User: What is the target, and where is its site?

Model: It is a C_GCAxxG_C_C family protein, or possibly one domain of it. The site spans loops and parts of helices.

User: Here are the sequences.

Target: MSDTTSKRVEEALNKHAKGYNCAQSVSCAFCDKTGIEEETMFRFTEGMGLGMGGMEGTCGAISAAAVLSGLKNSSARLDKPDSKRSSHEASKKCLSEFKEQNKSVICKDLKGIETGTVLRSCNDCIADAVRIIDHELFGEE

Starting nanobody: DVQLVESGGGLVQPGGSLRLSCAASESDLSIFDIAWYRQGPGEQRELVAVILDTGTPLYADSVKGRFTISRDNAKNMVYLLMSNLRPEDTAVYYCNRLSDDPWGQGTQVTVSS

Backbone model:
């Protein structure tokens, strides 16, 4: 893990400690890569936390990869959309790697609410997501 | 870091009730999702209940209908009211932020006749 990636993990975890949810923590830690103001990213990703509000959805930490994939890869051609495949492939790669490492991408599975077994803590999910996103989207090692 | 202290455990008979408390001295609990976990003898730690910063509770199936999680933001406290206790509820109970890794000492609950 590069020094840059380690610092980004620390930044995301510090945001989480201050009360950001997992999606906000990961996404806002990448604002320098996207040109999106932190306040805007914070508001945009707020509903993605806690598995999209009720633990039934995708882990907010790795869902940030989908947002960032579009921000990095989209051509933003509103009259002739032509970049969906690139964004989908990047997002899928991030989620697939997260799933391979952690056995699930679903919030309730990771937290073990139904099974009683925690697969991955939220802090660990945040760290994993930052590492995966840095590596897969931004070329960091 | 959020520093949380559990209390209120004890010995009760089956069918009894206890109220556990989760307190913080240095952090505002109202901005976090707070969870209760438990670890029985020889078992892995399991999630029992969550109370979101909005006040919405979520429960593991094993305790639904018997346990009630609540928060009192004015007192900076989170509670777990345990009713109709069973021997299988015997465990050390911990409160923590939903995703926080550091654990406190916990509070022992023993359900035995």
């Amino acid at each position: 893990m590069s020094d840059t990636t380690s610092k980004r993990v620390e930044e995301a975890l510090n945001k989480h400690a201050k009360g950001y949810n997992c999606a906000q923590s990961v996404s806002c830690a990448f604002c320098d890569k996207t040109g999106i103001e932190e306040e805007t990213m914070f508001r945009f990703t707020e509903g993605m936390g806690l598995g999209m509000g009720g633990m039934e959805g995708t882990c907010g930490a790795i869902s940030a990869a989908a947002v960032l994939s579009g921000l990095k890869n989209s051509s933003a051609r509103l009259d002739k959309p032509d970049s969906k495949r690139s964004s989908h492939e990047a997002s899928k790669k991030c989620l697939s790697e997260f799933k391979e490492q952690n056995k699930s991408v679903i919030c309730k599975d990771l937290k073990g609410i139904e099974t009683g077994t925690v697969l991955r803590s939220c802090n660990d999910c945040i760290a994993d997501a930052v590492r995966i996103i840095d590596h897969e989207l931004f070329g960091e090692e | 870091d959020v520093q949380l202290v559990e209390s209120g455990g004890g010995l009760v008979q089956p069918g009894g009730s206890l109220r556990l408390s989760c307190a913080a001295s240095e952090s505002d609990l109202s901005i976090f999702d707070i969870a209760w976990y438990r670890q029985g003898p020889g078992e892995q730690r399991e999630l029992v209940a969550v109370i979101l910063d909005t006040g919405t509770p979520l429960y593991a199936d094993s305790v639904k209908g018997r346990f009630t999680i609540s928060r009192d933001n004015a007192k900076n406290m989170v509670y777990l009211l345990m009713s109709n206790l069973r021997p299988e509820d015997t465990a050390v109970y911990y409160c923590n932020r939903l995703s926080d890794d550091p654990w406190g000492q916990g509070t022992q609950v023993t359900v035995s006749s």

How should I read the results?

Model: All structures and binding effects come from computation rather than measurement. Numbering is sequential along each chain, with no antibody scheme. Each candidate is compared with the working design, the best so far.

User: What about S99F with D101K, in CDR3?

Model: Binder Ser99 grazes target His16, Ser121, Cys122 and Asn123, and binder Asp101 brushes that asparagine. The candidate is predicted to bind worse. It has no reliable pose, so neither the added bulk nor the reversed charge can be singled out.

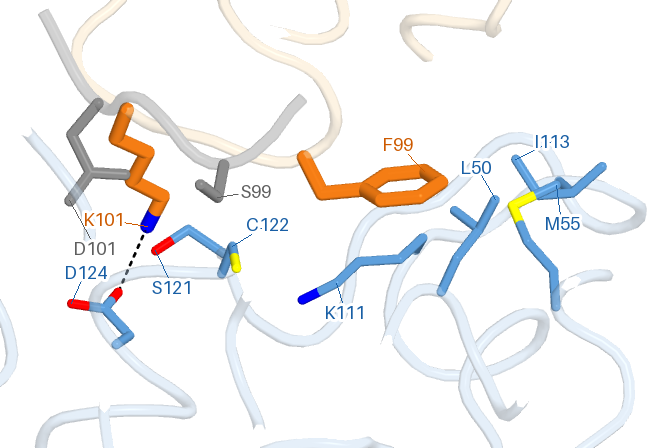
S99F and D101K with target residues including Ser121, Cys122 and Asp124; old side chains are gray, new ones orange and target residues blue. The close-ups each come from a single predicted structure, whose polar contacts are dashed; the description keeps to bonds found in a majority of the models.

User: And L98S with S99G?

Model: Binder Leu98 lightly touches target Leu50, and Ser99 is unchanged. A weaker binder is expected. Its placement is uncertain, though trimming both side chains may leave CDR3 too flexible.

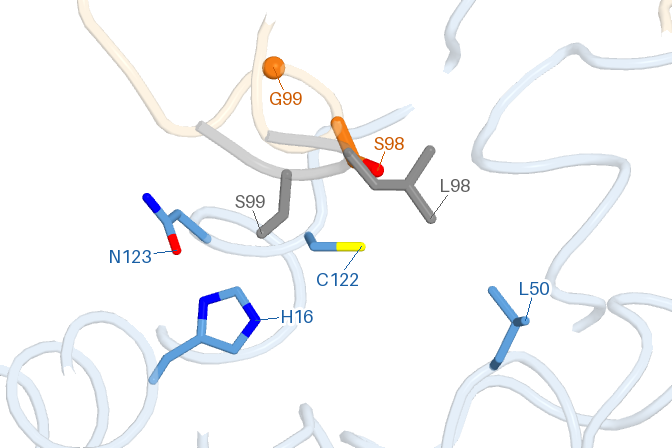
L98S and S99G, overlaid on the earlier pose, with target His16, Leu50, Cys122 and Asn123.

User: What do R97L and D101A do?

Model: Binder Arg97 skims target His16, Ala17 and Asn123, which Asp101 also reaches. These edits are expected to reduce affinity. No dependable pose emerges; the loop may need one of the lost polar groups.

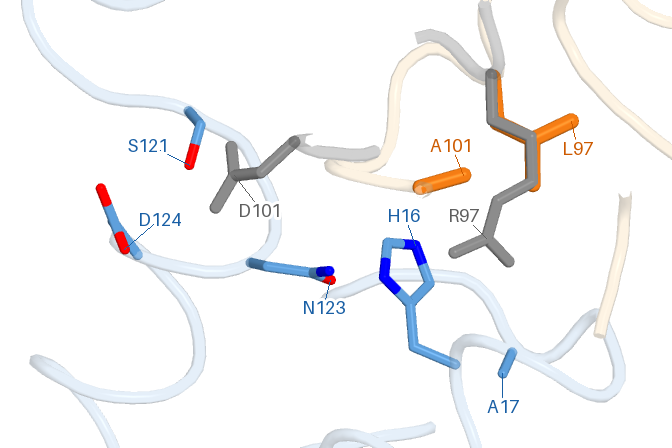
R97L and D101A with target His16, Ala17 and Asn123.

User: How about R97D with D100E?

Model: Like Arg97, binder Asp100 just reaches target Asn123. This candidate is less likely to bind, by the model. Its pose is unresolved, but extra negative charge might be unwelcome near target Asp124.

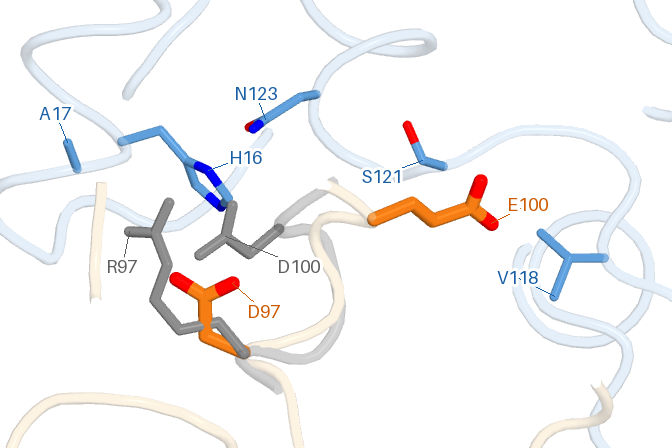
R97D and D100E, overlaid on the earlier pose, with target His16, Ala17 and Asn123.

User: What happens with D33E and Y59A?

Model: Binder Asp33 in CDR1 grazes target Leu50, and Tyr59 in CDR2 grazes target Ile113. The pair is predicted to bind better and becomes the working design. Glu33 rests against Leu50, while Ala59 still only brushes Ile113. Binder Val50 now meets Ile113, and binder Asp61 lies against target Glu114, their backbones hydrogen-bonded. Glutamate's extra carbon may improve the reach, but either edit could be responsible.

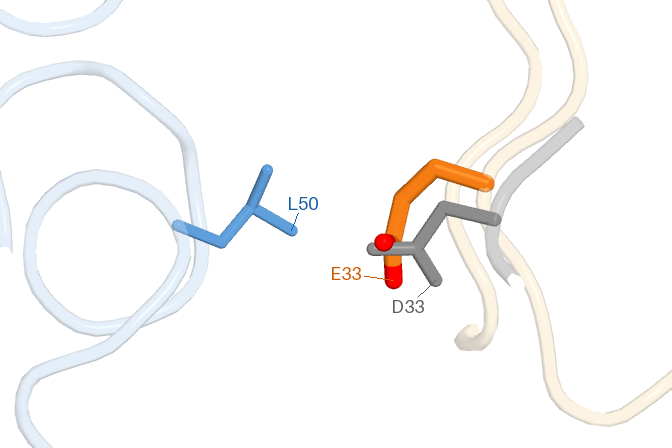
D33E with target Leu50.

User: And L58N?

Model: Binder Leu58 sits against target Met55 and Ile113. The edit is expected to enhance affinity and is carried forward. Asn58 hydrogen-bonds to the Ile113 backbone, and binder Leu47 gains contact with target Gly116. The amide probably satisfies a polar backbone group that leucine cannot.

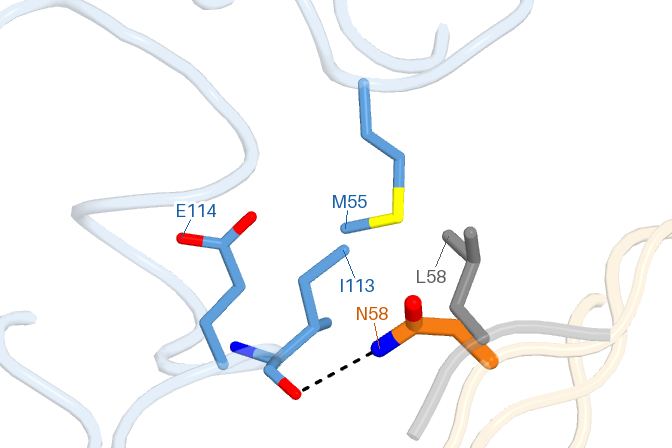
L58N with target Met55, Ile113 and Glu114.

User: What about L52G with L98I?

Model: Binder Leu52 nestles against target Leu50, Gly54 and Met55. Binder Leu98 skims target Leu50, Met55, Lys111 and Cys122. A far weaker binder is expected, with no trustworthy pose. Glycine may leave a hydrophobic patch uncovered, though isoleucine could contribute.

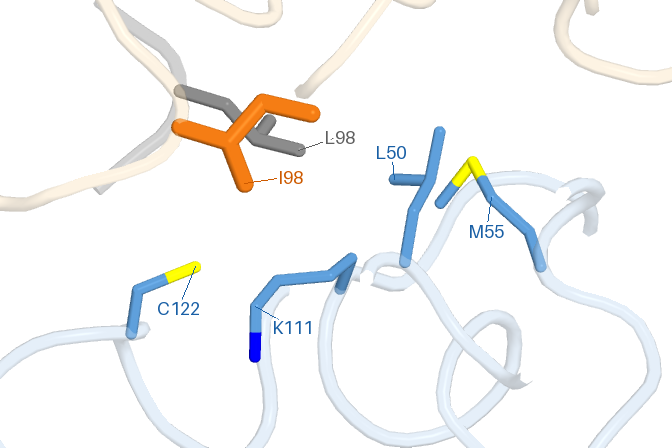
L98I with target Leu50, Met55, Lys111 and Cys122.

User: What does A59P do?

Model: Binder Ala59 has only a glancing contact with target Ile113. The candidate is predicted to bind much worse. Proline keeps that contact, but neighboring Asn58 loses its hydrogen bond and merely leans on Ile113. The rigid ring probably disturbs the backbone that aims the asparagine.

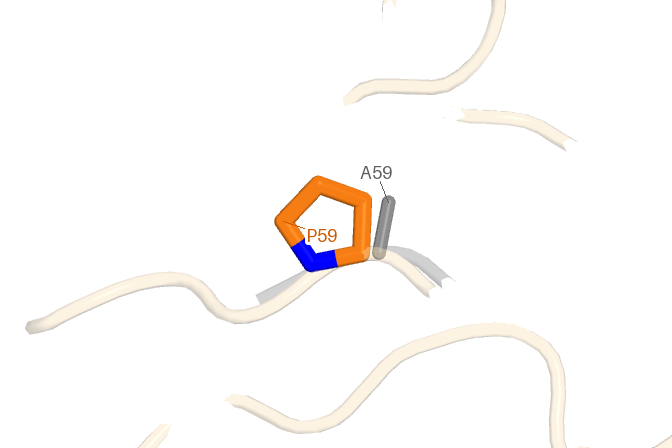
A59P, with no target residue close enough to be drawn.

User: And L52A with S99P?

Model: Leu52 covers its hydrophobic patch, while binder Ser99 now lies against target Cys122 and makes a backbone hydrogen bond to Asn123. By the model, this candidate is far less likely to bind. The pose shifts: Ala52 only brushes target Leu50, and Pro99 meets target Val118 and Ser121. Binder Asp100 bonds to the Cys122 and Asn123 backbones, but binder Leu47, Val50 and Asn58 lose interactions with target Gly116 and Ile113. Those losses seem to outweigh the gains.

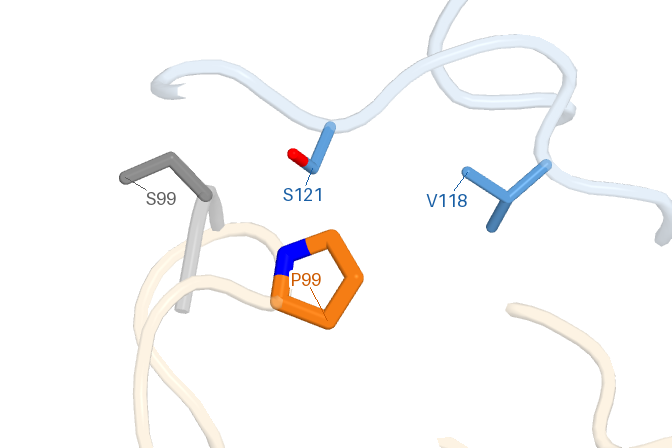
S99P with target Val118 and Ser121, the old binder overlaid on the new pose.

User: How do L52M and D101T fare?

Model: Leu52 is unchanged, and binder Asp101 grazes target Ser121 and Asn123. Predicted binding is about the same, so the working design stays. Met52 covers the same patch as leucine, while Thr101 has no lasting contact. A long hydrophobic side chain seems sufficient at 52, and the aspartate looks dispensable.

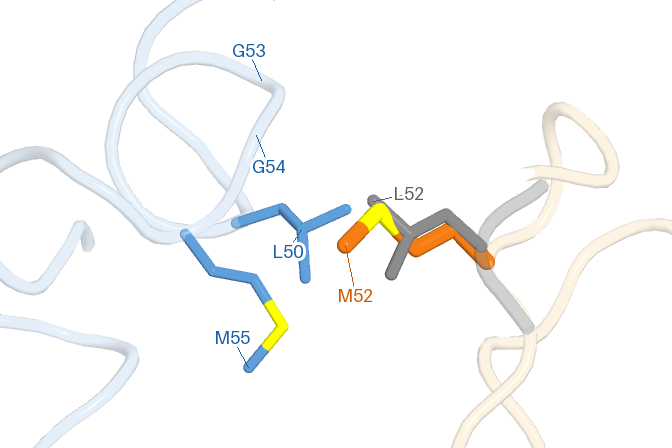
L52M with target Leu50, Gly53, Gly54 and Met55.

User: What about L98I with S99H?

Model: Binder Leu98 and Ser99 both reach target Cys122, with Ser99 bonded to Asn123. The edits are expected to reduce affinity. Ile98 presses on target Lys111, and His99 on target His16 and Cys122. The Asn123 bond disappears, as does binder Arg97's bond to the His16 backbone. The imidazole may crowd the arginine.

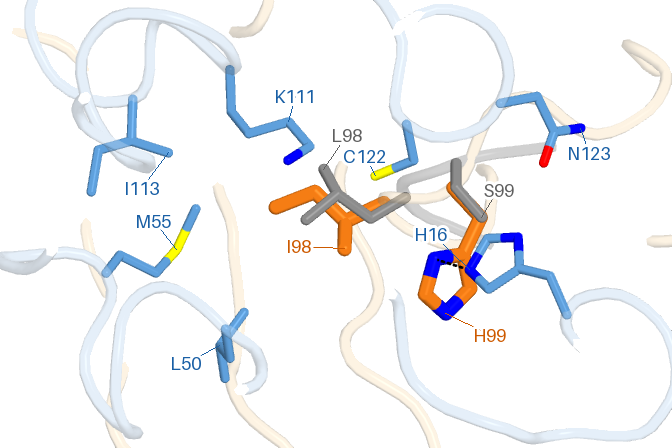
L98I and S99H with target residues including His16, Lys111, Cys122 and Asn123.

User: And S99N alone?

Model: It replaces the same serine beside target Cys122 and Asn123. Much worse binding is predicted. Asn99 loses both contacts and only skims target Val118 and Ser121. Polarity alone seems insufficient; the longer side chain may not fit.

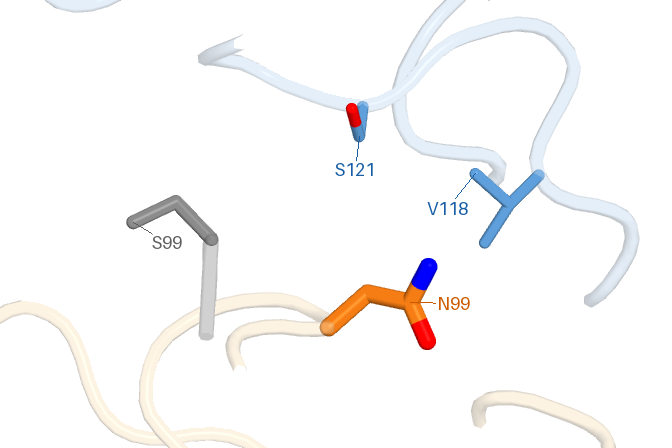
S99N with target Val118 and Ser121, the old binder overlaid on the new pose.

User: What happens with L52T and D100Y?

Model: Binder Leu52 spans target Leu50, Gly54 and Met55, and Asp100 brushes target Asn123. This is expected to be a weaker binder. Thr52 keeps only Leu50, and Tyr100 finds no stable partner. Binder Asn58 and Ser99 gain contact with target Ile113 and Ser121, respectively, but threonine may be too short for the patch.

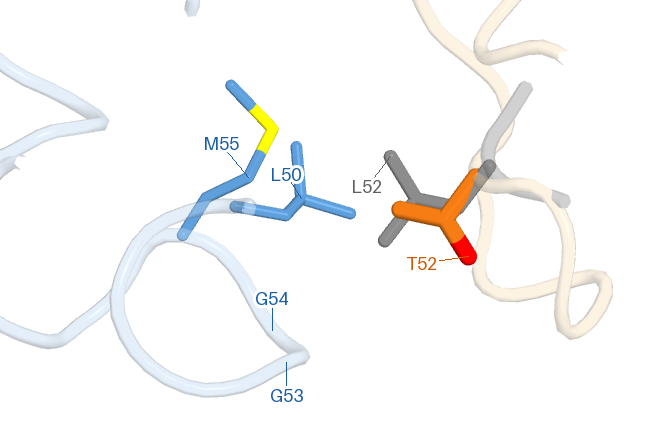
L52T with target Leu50, Gly53, Gly54 and Met55.

User: How about S99T with D101G?

Model: Ser99 engages target Cys122 and Asn123, while Asp101 grazes target Ser121 and Asn123. The candidate is more likely to bind, by the model, and becomes the working design. Thr99 rests on Asn123 without serine's hydrogen bond, and Gly101 makes no persistent contact. Binder Leu98 gains a backbone-to-backbone bond with Cys122. Compact threonine or flexible glycine may help the loop settle; their effects cannot be separated.

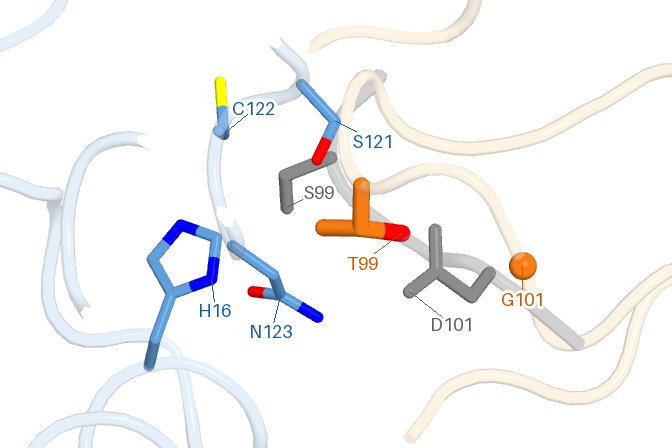
S99T and D101G with target His16, Ser121, Cys122 and Asn123.

User: And E33D with N58H?

Model: Binder Glu33 lies against target Leu50, and Asn58 bonds to the target Ile113 backbone. The pair is expected to reduce affinity sharply. Asp33 only grazes Leu50, and His58 trades the bond for contact with target Met55. Binder Thr99 and Asp100 gain contacts, but binder Phe32 leaves target Gly19, Leu52 leaves target Gly54, and Arg97 loses a bond to target His16. Either edit might loosen the interface.

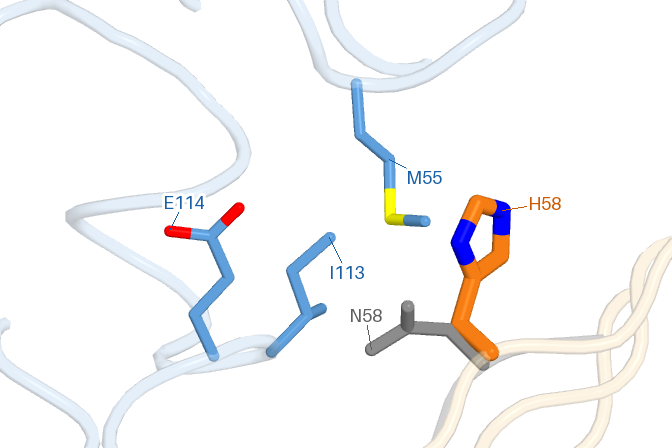
N58H with target Met55, Ile113 and Glu114.

User: What does R97Y do?

Model: Binder Arg97 hydrogen-bonds to target His16 at both backbone and side chain. The candidate is predicted to bind worse. Tyr97 holds no steady contact. Although Thr99 gains target Cys122, binder Leu98 loses its bond there and its contact with target Lys111, and Phe32 leaves target Gly19. Arginine's long reach and hydrogen-bond donors probably anchor the loop.

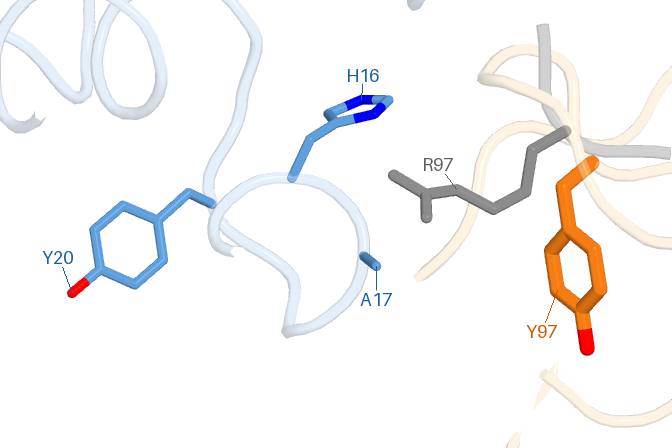
R97Y with target His16, Ala17 and Tyr20.

User: What about E33D with D100N?

Model: Glu33 contacts target Leu50, and binder Asp100 sits near the like-charged target Asp124. A much weaker binder is expected. Asp33 still meets Leu50, and neutral Asn100 rests on target Ser121. However, binder Leu47 leaves target Gly116, Leu52 leaves target Gly54, and Arg97 loses a bond to target His16. Those last losses also accompanied E33D before, suggesting that glutamate helps seat the binder, though the edit is never isolated.

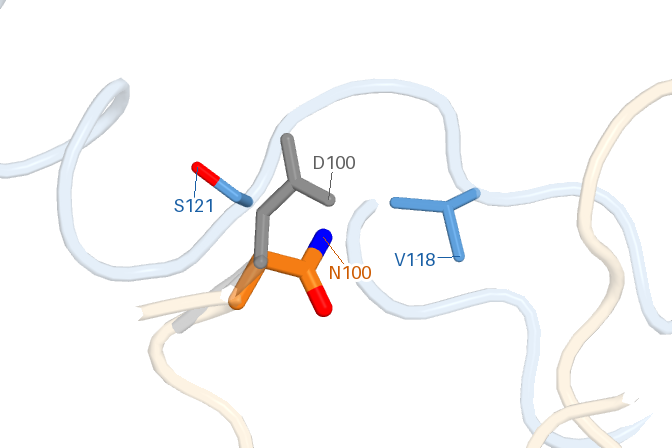
D100N with target Val118 and Ser121.

User: Which design is best overall?

Model: The working design carrying D33E, L58N, Y59A, S99T and D101G. It is predicted to bind far better than the start, with a confidently modelled interface.

Final sequence: DVQLVESGGGLVQPGGSLRLSCAASESDLSIFEIAWYRQGPGEQRELVAVILDTGTPNAADSVKGRFTISRDNAKNMVYLLMSNLRPEDTAVYYCNRLTDGPWGQGTQVTVSS

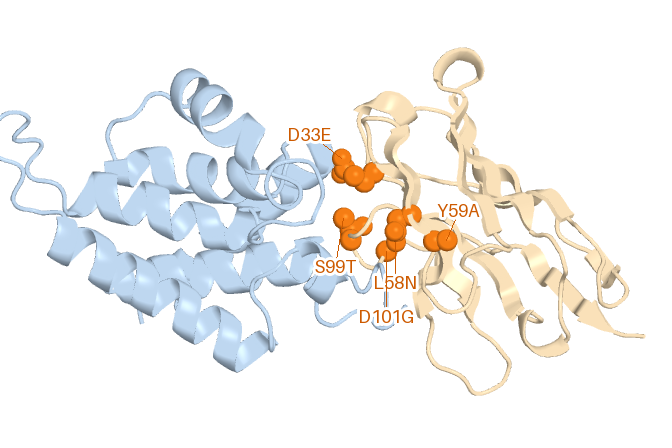
The final complex, with the target pale blue, the binder pale orange and side chains that differ from the start as orange spheres.

User: What does this target want from a binder?

Model: The predictions favor a long hydrophobic side chain, leucine or methionine, at binder position 52 to cover target Leu50, Gly54 and Met55, with binder Glu33 also reaching Leu50. The target loop from Ile113 to Gly116 suits an amide at binder 58 for its backbone, supported by binder Leu47, Val50 and Asp61. In CDR3, they favor Arg97 bonded to target His16, Leu98 against target Lys111 and Cys122, and a compact residue at 99, best as threonine paired with Gly101.

They disfavor proline at 59 and asparagine at 99. From paired edits, and so less certainly, they also disfavor short side chains at 52, aspartate at 33, and glycine, proline or bulky rings at 99.